# Reading side-chain swaps in an antibody Fv

The target is a bacterial DUF4258 domain-containing protein.

Target sequence: MNTRHAEIRAQQRGIPPMVEQLLDLYGQEEYDGRGAITLYLNKNSIRNMERDLGRRAVSRLAEWFDAYKVKTTDGRTITIGHRTRRLRRK

Starting Fv, with heavy (HC) and light (LC) chains each numbered sequentially: VH: EVQLVQSGAEVKKPGSSVKVSCKASGGGFRFYPISWVRQAPGQGLEWMGGILTVLDRINYAQKFQGRVTITADESTSTAYMELSSLRSEDTAVYYCARPNVKEPYVISWGQGTLVTVSS VL: NFMLTQPHSVSESPGKTVTISCTRSSGSIDYDYLYWYQQRPGSAPTTVIYRGTERPSGVPDRFSGSIDSSSNSASLTISGLKTEDEADYYCQSFYHVPVYAVFGGGTKLTVL

Predicted structure:
């Protein structure tokens, strides 16, 4: 698949609710100290997803691995988006 | 905009089966769950089941387990719901519903398919 | 599994405000997975609230949603009622990831 075309398609579609649910179940939480929690998928998240969902399913989700969610501590979503490469170093 | 288009109304006899189609537009078919929801005359919305093809996941409401089959064809962006052993109580409008692909936490609904079961 | 309980019917006069409740029977109610639909007779449902409080484009700001964690319930509030708001209203949430939807029983709103 053309990488630029795939990136354009992903940016044209909003993040599917299923991806948000995966962030909630498997995401690494990172508290900012000011009442917000960032959820993102790290290597451990992907490994746990593979164990539970199977490698085939997880490989088909790869375009969403840079998704993140920010929520309040009482569970209200602040934002959902794609991380830049720099934000994914953790 | 119309994102889900369903097949036309059907009249069926008791004991037969019906298969309703739901064609989705907007791309990304495999990442968006499609639910099937029915509504009998004068009644509320009743979830029947759903499919999410990226996970190879199909779930059915317990009430319909064994009578309903939900499938999808990614190449045509179409989901199907088949209900077997039809009874008069299955007379209802059958809807498909899916997250809107541009605003995914807004649910888009198909136009509905009336299935009438009568002898 | 959990249930979502709504009042069967509510009524109010044009220009007034009505609130429709939706109570979750078990597990904590969640902003992210709470929807409200409006359904007029003969039509498919349309989303009027998502994420518990958010309005889709084109939904008037007189529609609002809220969550009360202490009562484990959601509310749809419609202010400045118009006769066109007469419809059935459903709350909906999800049980487990993904694809398992739970609907409330629906509330018939009459505008008198």
């Amino acid at each position: 698949m053309n990488t630029r075309h795939a990136e354009i398609r992903a940016q044209q579609r909003g993040i599917p609710p299923m991806v948000e649910q995966l962030l909630d179940l498997y995401g690494q939480e990172e508290y900012d100290g000011r009442g917000a929690i960032t959820l993102y998928l790290n290597k451990n998240s992907i490994r746990n997803m593979e164990r539970d969902l199977g490698r085939r399913a997880v490989s088909r989700l790869a375009e969403w691995f840079d998704a993140y969610k920010v929520k309040t501590t009482d569970g209200r979503t602040i934002t959902i988006g794609h991380r830049t490469r720099r934000l994914r170093r953790k | 905009e119309v994102q889900l288009v369903q097949s036309g109304a059907e009249v069926k006899k008791p004991g037969s089966s019906v298969k309703v189609s739901c064609k989705a537009s907007g791309g990304g078919f495999r990442f968006y769950p499609i639910s099937w929801v029915r509504q009998a005359p004068g009644q509320g919305l009743e979830w029947m089941g759903g499919i999410l093809t990226v996970l190879d996941r199909i779930n059915y409401a317990q009430k319909f387990q064994g009578r309903v089959t939900i499938t999808a064809d990614e190449s045509t962006s179409t989901a199907y719901m088949e209900l077997s052993s039809l009874r008069s109580e299955d007379t209802a409008v059958y809807y498909c519903a899916r997250p809107n692909v541009k605003e995914p936490y807004v649910i888009s609904w198909g136009q509905g398919t009336l299935v009438t079961v009568s002898s | 599994n959990f249930m979502l309980t709504q009042p069967h019917s509510v009524s109010e006069s044009p220009g007034k405000t009505v609130t429709i409740s939706c109570t979750r029977s078990s597990g904590s109610i969640d902003y992210d997975y709470l929807y409200w639909y409006q359904q007029r007779p003969g039509s498919a449902p349309t989303t009027v609230i998502y994420r518990g409080t958010e309005r889709p484009s084109g939904v008037p700001d007189r529609f609002s949603g809220s969550i009360d964690s202490s009562s484990n319930s959601a509310s749809l509030t419609i202010s400045g009622l118009k006769t066109e708001d007469e419809a059935d209203y459903y709350c909906q949430s999800f049980y487990h990831v993904p694809v398992y939807a739970v609907f409330g029983g629906g509330t018939k709103l009459t505008v008198l």

Every structure and binding effect described here is a computer prediction, not a measurement.

## Step 1: HC p.Phe31Tyr

Q: What does adding a hydroxyl to this CDR-H1 ring do?

A: Predicted binding hardly moves, so the starting design remains the baseline. Both rings rest against target Pro16, Leu61, Glu63 and Trp64. Tyrosine adds hydrogen bonds to target Glu63 and the Arg60 backbone, but two bonds to the target Gly14 backbone disappear, perhaps cancelling the benefit.

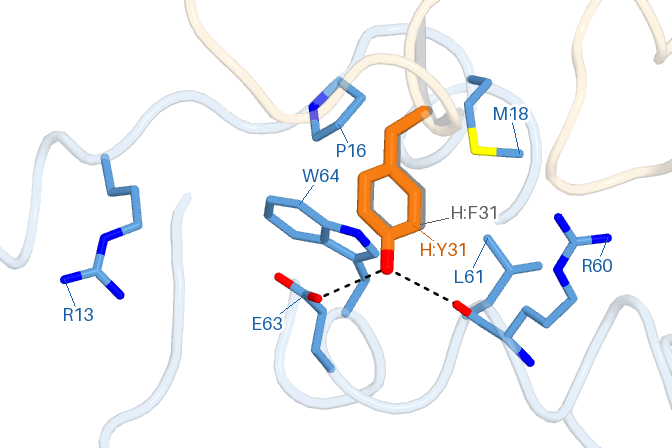
HC p.Phe31Tyr (old side chain gray, new orange), with target residues including Pro16, Glu63 and Trp64 in blue. Only one of the repeated predictions is pictured each time, with dashes for its possible hydrogen bonds; a bond that most other predictions lack is treated as absent in the text.

## Step 2: HC p.Pro104Tyr

Q: How does tyrosine compare with proline in CDR-H3?

A: It brings a large predicted loss. Proline fits against target Gly14, Ile15 and Pro17, whereas the variant cannot be placed reliably. Proline's compact shape or backbone constraint may matter here.

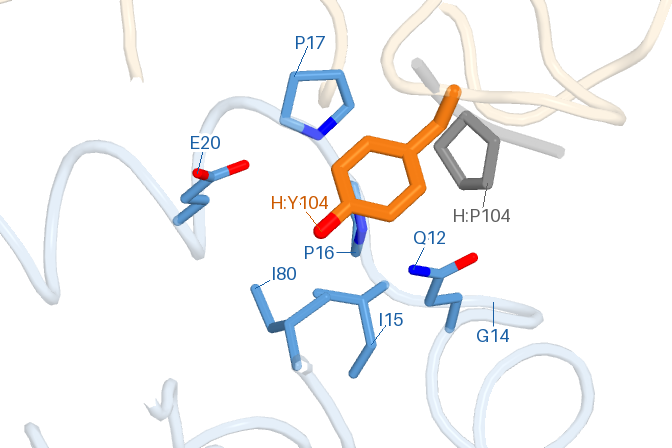
HC p.Pro104Tyr with target Gly14, Ile15 and Pro17.

## Step 3: HC p.Tyr105Ile

Q: What if the neighbouring aromatic ring becomes a branched aliphatic side chain?

A: The prediction stays about level. Tyrosine lies against target Pro17, Glu20 and Ile80 and hydrogen-bonds to Glu20, while isoleucine only grazes Glu20. Those contacts appear dispensable.

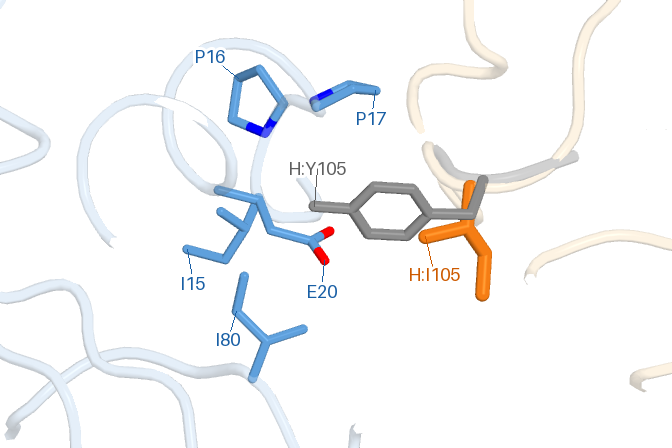
HC p.Tyr105Ile with target Pro17, Glu20 and Ile80.

## Step 4: HC p.Gly27Glu

Q: What follows from giving this CDR-H1 position an acidic side chain?

A: Neither gain nor loss is predicted. Glycine brushes target Arg13, but glutamate finds no lasting partner. A nearby opposite charge does not guarantee a salt bridge.

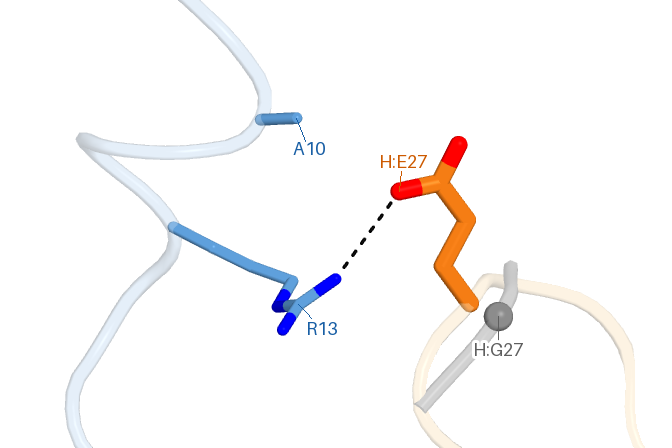
HC p.Gly27Glu with target Ala10 and Arg13.

## Step 5: HC p.Tyr105Pro

Q: How does proline fare in place of this CDR-H3 tyrosine?

A: It is predicted to be roughly neutral. The contacts with target Pro17, Glu20 and Ile80 vanish, and HC Pro104 loses its packing too. Step 2's loss may therefore reflect tyrosine's bulk more than missing proline contacts.

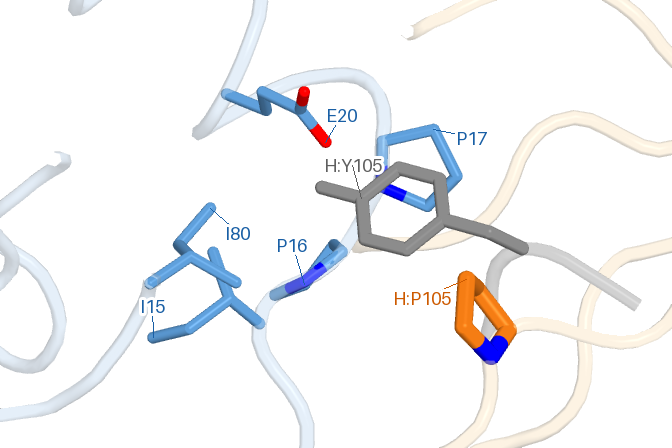
HC p.Tyr105Pro with target Pro17, Glu20 and Ile80.

## Step 6: HC p.Phe31Leu + LC p.Tyr31Gly

Q: What happens when CDR-H1 and CDR-L1 each exchange a ring for something smaller?

A: The pair gives a predicted loss. In the baseline, HC Phe31 nestles among target Pro16, Leu61, Glu63 and Trp64, and LC Tyr31 leans on target Arg76. Reduced packing is a plausible cause, but the variant's placement is uncertain and neither swap is tested alone.

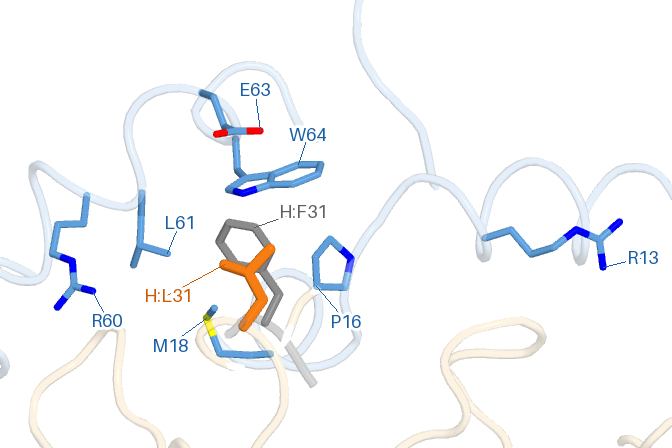
HC p.Phe31Leu with target Pro16, Leu61, Glu63 and Trp64.

## Step 7: HC p.Arg30Ile

Q: What does exchanging a CDR-H1 positive charge for a hydrophobic side chain do?

A: A large predicted gain follows, and the swap enters the baseline. Arginine sits close to another positive charge, target Arg60, whereas isoleucine packs against that residue. Relief of repulsion probably outweighs the contacts that HC Thr53 and Val54 lose with it.

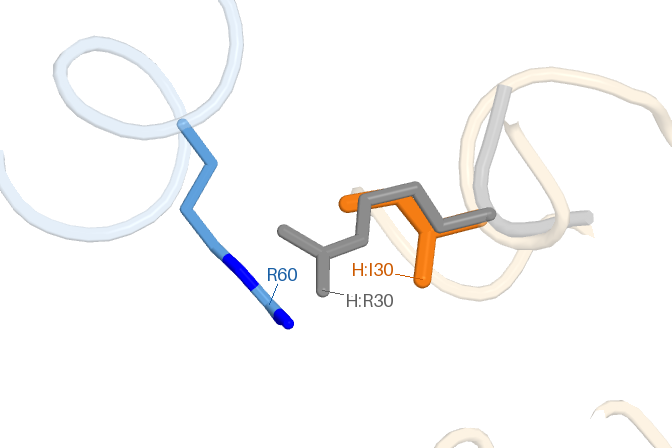
HC p.Arg30Ile with target Arg60.

## Step 8: HC p.Arg57Gln

Q: And if a CDR-H2 arginine becomes neutral but stays polar?

A: This is a predicted gain, also carried forward. Arginine only skims target Leu53 and glutamine has no stable contact, so direct contacts do not explain it. Less positive charge may suit the helix bearing target Arg56 and Arg60.

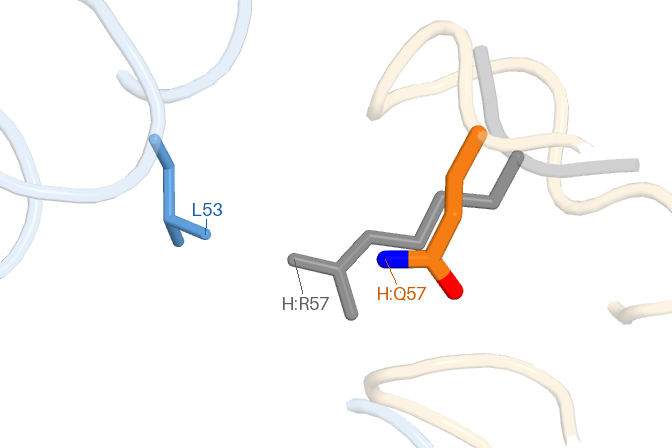
HC p.Arg57Gln with target Leu53.

## Step 9: LC p.Tyr95Asp

Q: How does a short acid compare with this CDR-L3 ring?

A: The result is a predicted loss. Tyrosine lightly touches target Gln21, while aspartate holds on to nothing in the target. So faint a contact offers little explanation.

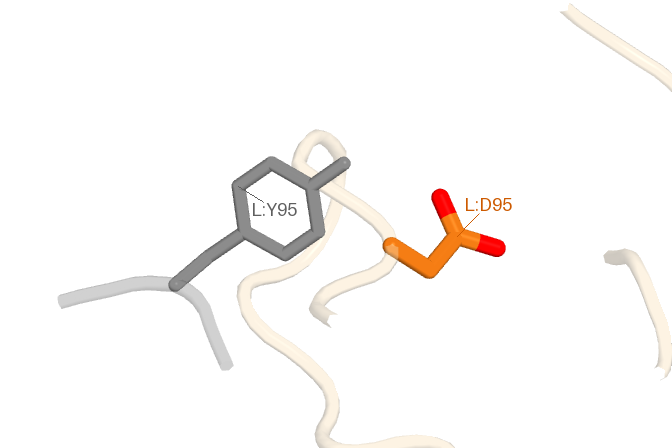
LC p.Tyr95Asp, with the old binder overlaid on the new pose.

## Step 10: HC p.Val54Ile + HC p.Asp56Ser

Q: What comes of enlarging one CDR-H2 side chain and neutralizing another?

A: Together they cause a large predicted loss. Isoleucine keeps valine's packing against target Arg60 and Leu61, but serine gives up aspartate's salt bridge to target Arg56. The broken bridge is the likelier cause, although the pairing leaves that unproven.

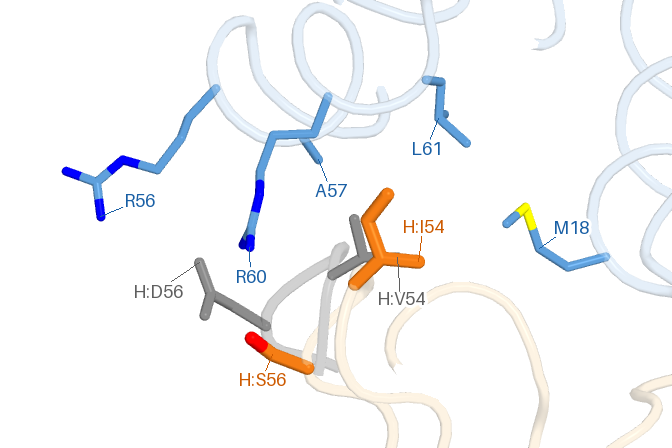
HC p.Val54Ile + HC p.Asp56Ser with target Arg56, Arg60 and Leu61.

## Step 11: LC p.Ala101Gly

Q: What does removing a methyl group from CDR-L3 do?

A: Predicted binding is essentially unchanged. Neither residue engages the target steadily, and a new hydrogen bond from LC His96 to the target Met18 backbone brings no evident benefit.

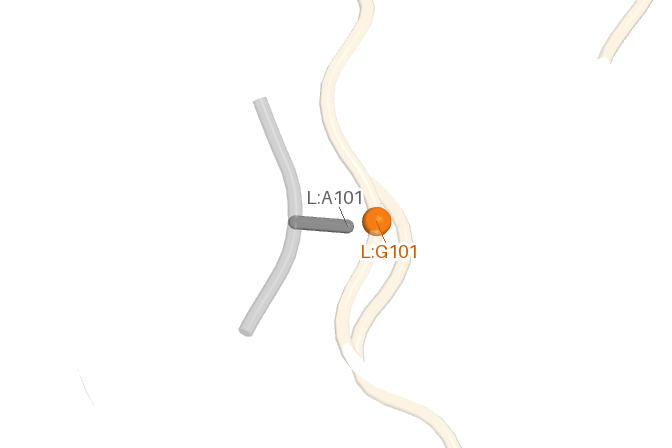
Close-up of LC p.Ala101Gly.

## Step 12: HC p.Gln57Arg + LC p.Tyr95Asp

Q: What if the CDR-H2 arginine returns alongside the CDR-L3 aspartate?

A: A loss is predicted. Arginine merely grazes target Asp52 and Leu53, and aspartate drops tyrosine's light touch on target Gln21. The direction agrees with steps 8 and 9.

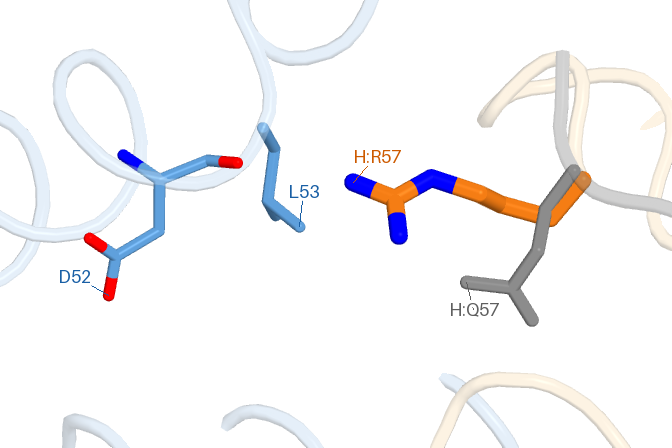
HC p.Gln57Arg with target Asp52 and Leu53.

## Step 13: LC p.Tyr33Asn

Q: How does a small amide fare in place of this CDR-L1 ring?

A: The prediction is about even with the baseline. Tyrosine packs against target Gln21 and hydrogen-bonds to target Asp24. Asparagine instead hydrogen-bonds to that glutamine, and LC His96 now packs against it, which may compensate.

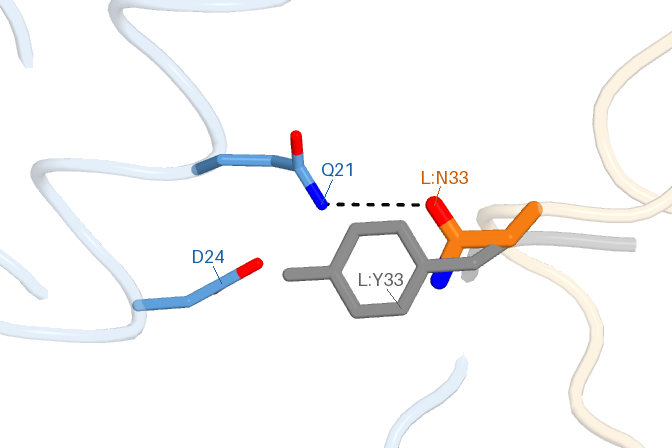
LC p.Tyr33Asn with target Gln21 and Asp24.

## Step 14: HC p.Val54Thr

Q: What happens when this CDR-H2 side chain keeps its shape but turns polar?

A: It produces a predicted loss. Packing shifts from target Arg60 and Leu61 to target Met18 and Leu61. Threonine's hydroxyl probably sheds water in these greasy surroundings without gaining a hydrogen bond in return.

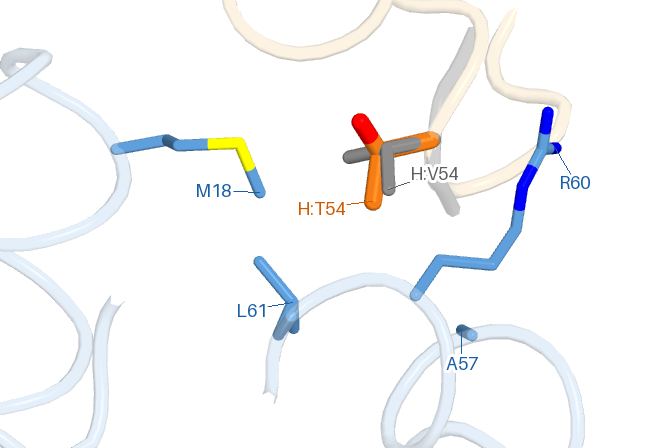
HC p.Val54Thr with target Met18, Arg60 and Leu61.

## Step 15: LC p.Tyr95Asp + LC p.Pro98Lys

Q: What if the CDR-L3 aspartate arrives with a lysine replacing the nearby proline?

A: The combination yields a predicted gain, and both swaps join the baseline. The old residues each just brush target Gln21. Now aspartate hydrogen-bonds to it, LC Tyr33 bonds to its backbone, and LC Val97 packs against it.

Lysine has no steady target contact, yet adding it reverses the outcome of step 9. Replacing proline may let the loop settle differently, though the lysine swap is not tested alone.

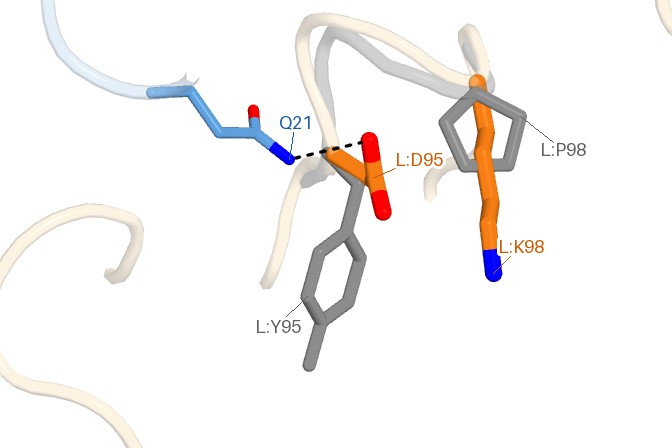
LC p.Tyr95Asp + LC p.Pro98Lys with target Gln21.

## Step 16: HC p.Ile30Tyr

Q: How does an aromatic ring compare with the CDR-H1 isoleucine?

A: It comes out as a predicted loss. Tyrosine packs against target Arg60, which isoleucine only skims in this baseline, and its backbone hydrogen-bonds to target Glu7. However, framework residue HC Glu74 loses its salt bridge to target Arg60. The position seems to prefer a modest size as well as no positive charge.

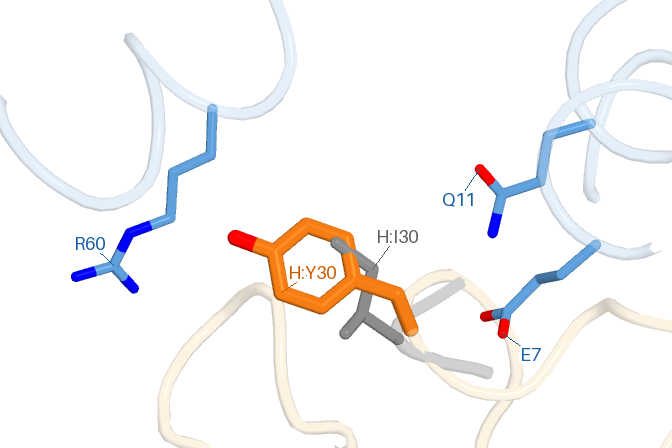
HC p.Ile30Tyr with target Glu7, Gln11 and Arg60, the old binder overlaid on the new pose.

## Step 17: LC p.Tyr31Ser + LC p.Tyr33Phe

Q: What follows when one CDR-L1 tyrosine sheds its ring and another its hydroxyl?

A: Little changes in predicted binding. Serine lacks tyrosine's faint contacts with target Asp74 and Gly75. Phenylalanine gives up hydrogen bonds to target Gln21 and Asp24 but lies across target Pro17, Glu20 and Gln21, possibly an even trade.

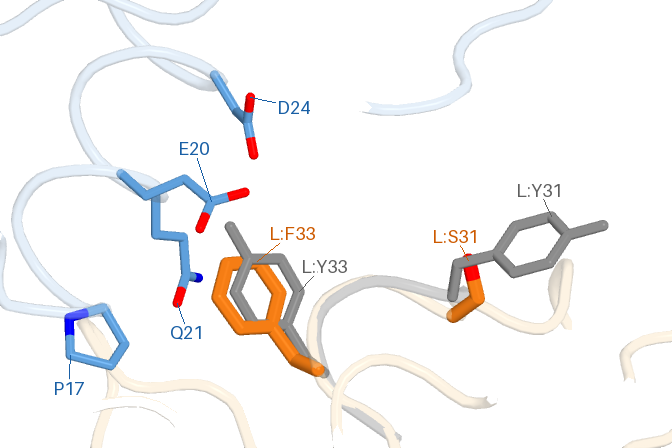
LC p.Tyr31Ser + LC p.Tyr33Phe with target Pro17, Glu20, Gln21 and Asp24, the old binder overlaid on the new pose.

## Step 18: LC p.His96Gly

Q: What does glycine do in place of this CDR-L3 histidine?

A: It leads to a predicted loss. Histidine rests on target Pro17 and Met18 and uses its backbone to hydrogen-bond to target Gln21, which glycine scarcely reaches. LC Tyr33 and Asp95 also lose their bonds to that glutamine, suggesting that histidine helps organize the patch.

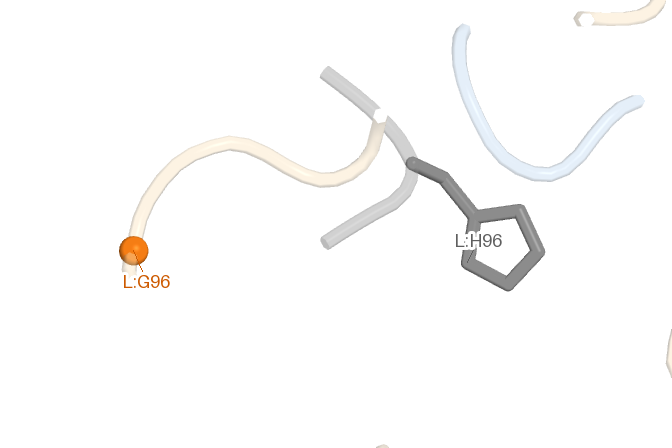
LC p.His96Gly, with the old binder overlaid on the new pose.

## HC p.Arg30Ile + HC p.Arg57Gln + LC p.Tyr95Asp + LC p.Pro98Lys

The best design overall is the baseline from step 15. Its four swaps give a large predicted gain over the start, with a confidently modelled interface.

Final Fv: VH: EVQLVQSGAEVKKPGSSVKVSCKASGGGFIFYPISWVRQAPGQGLEWMGGILTVLDQINYAQKFQGRVTITADESTSTAYMELSSLRSEDTAVYYCARPNVKEPYVISWGQGTLVTVSS VL: NFMLTQPHSVSESPGKTVTISCTRSSGSIDYDYLYWYQQRPGSAPTTVIYRGTERPSGVPDRFSGSIDSSSNSASLTISGLKTEDEADYYCQSFDHVKVYAVFGGGTKLTVL

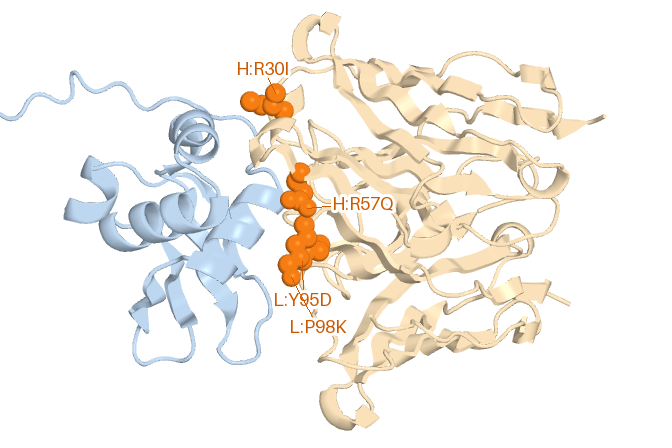
The final complex, with the target pale blue, the binder pale orange and side chains differing from the start as orange spheres.

## What this target wants from a binder

Around target Arg56 and Arg60, the predictions favor acidic partners at HC Asp56 and Glu74, a medium-sized hydrophobic residue at HC position 30, and neutral glutamine at HC position 57. Beside target Leu61, they favor an aromatic ring at HC position 31 and nonpolar valine at HC position 54.

Along the stretch from target Gly14 to Gln21, they favor compact HC Pro104, the ring of LC His96, and hydrogen bonding from LC Asp95 when LC Lys98 accompanies it. HC position 105 and LC position 33 tolerate varied side chains despite their contacts.

The predictions argue against arginine at HC positions 30 and 57, tyrosine at HC positions 30 and 104, threonine at HC position 54, glycine at LC position 96, and LC p.Tyr95Asp on its own.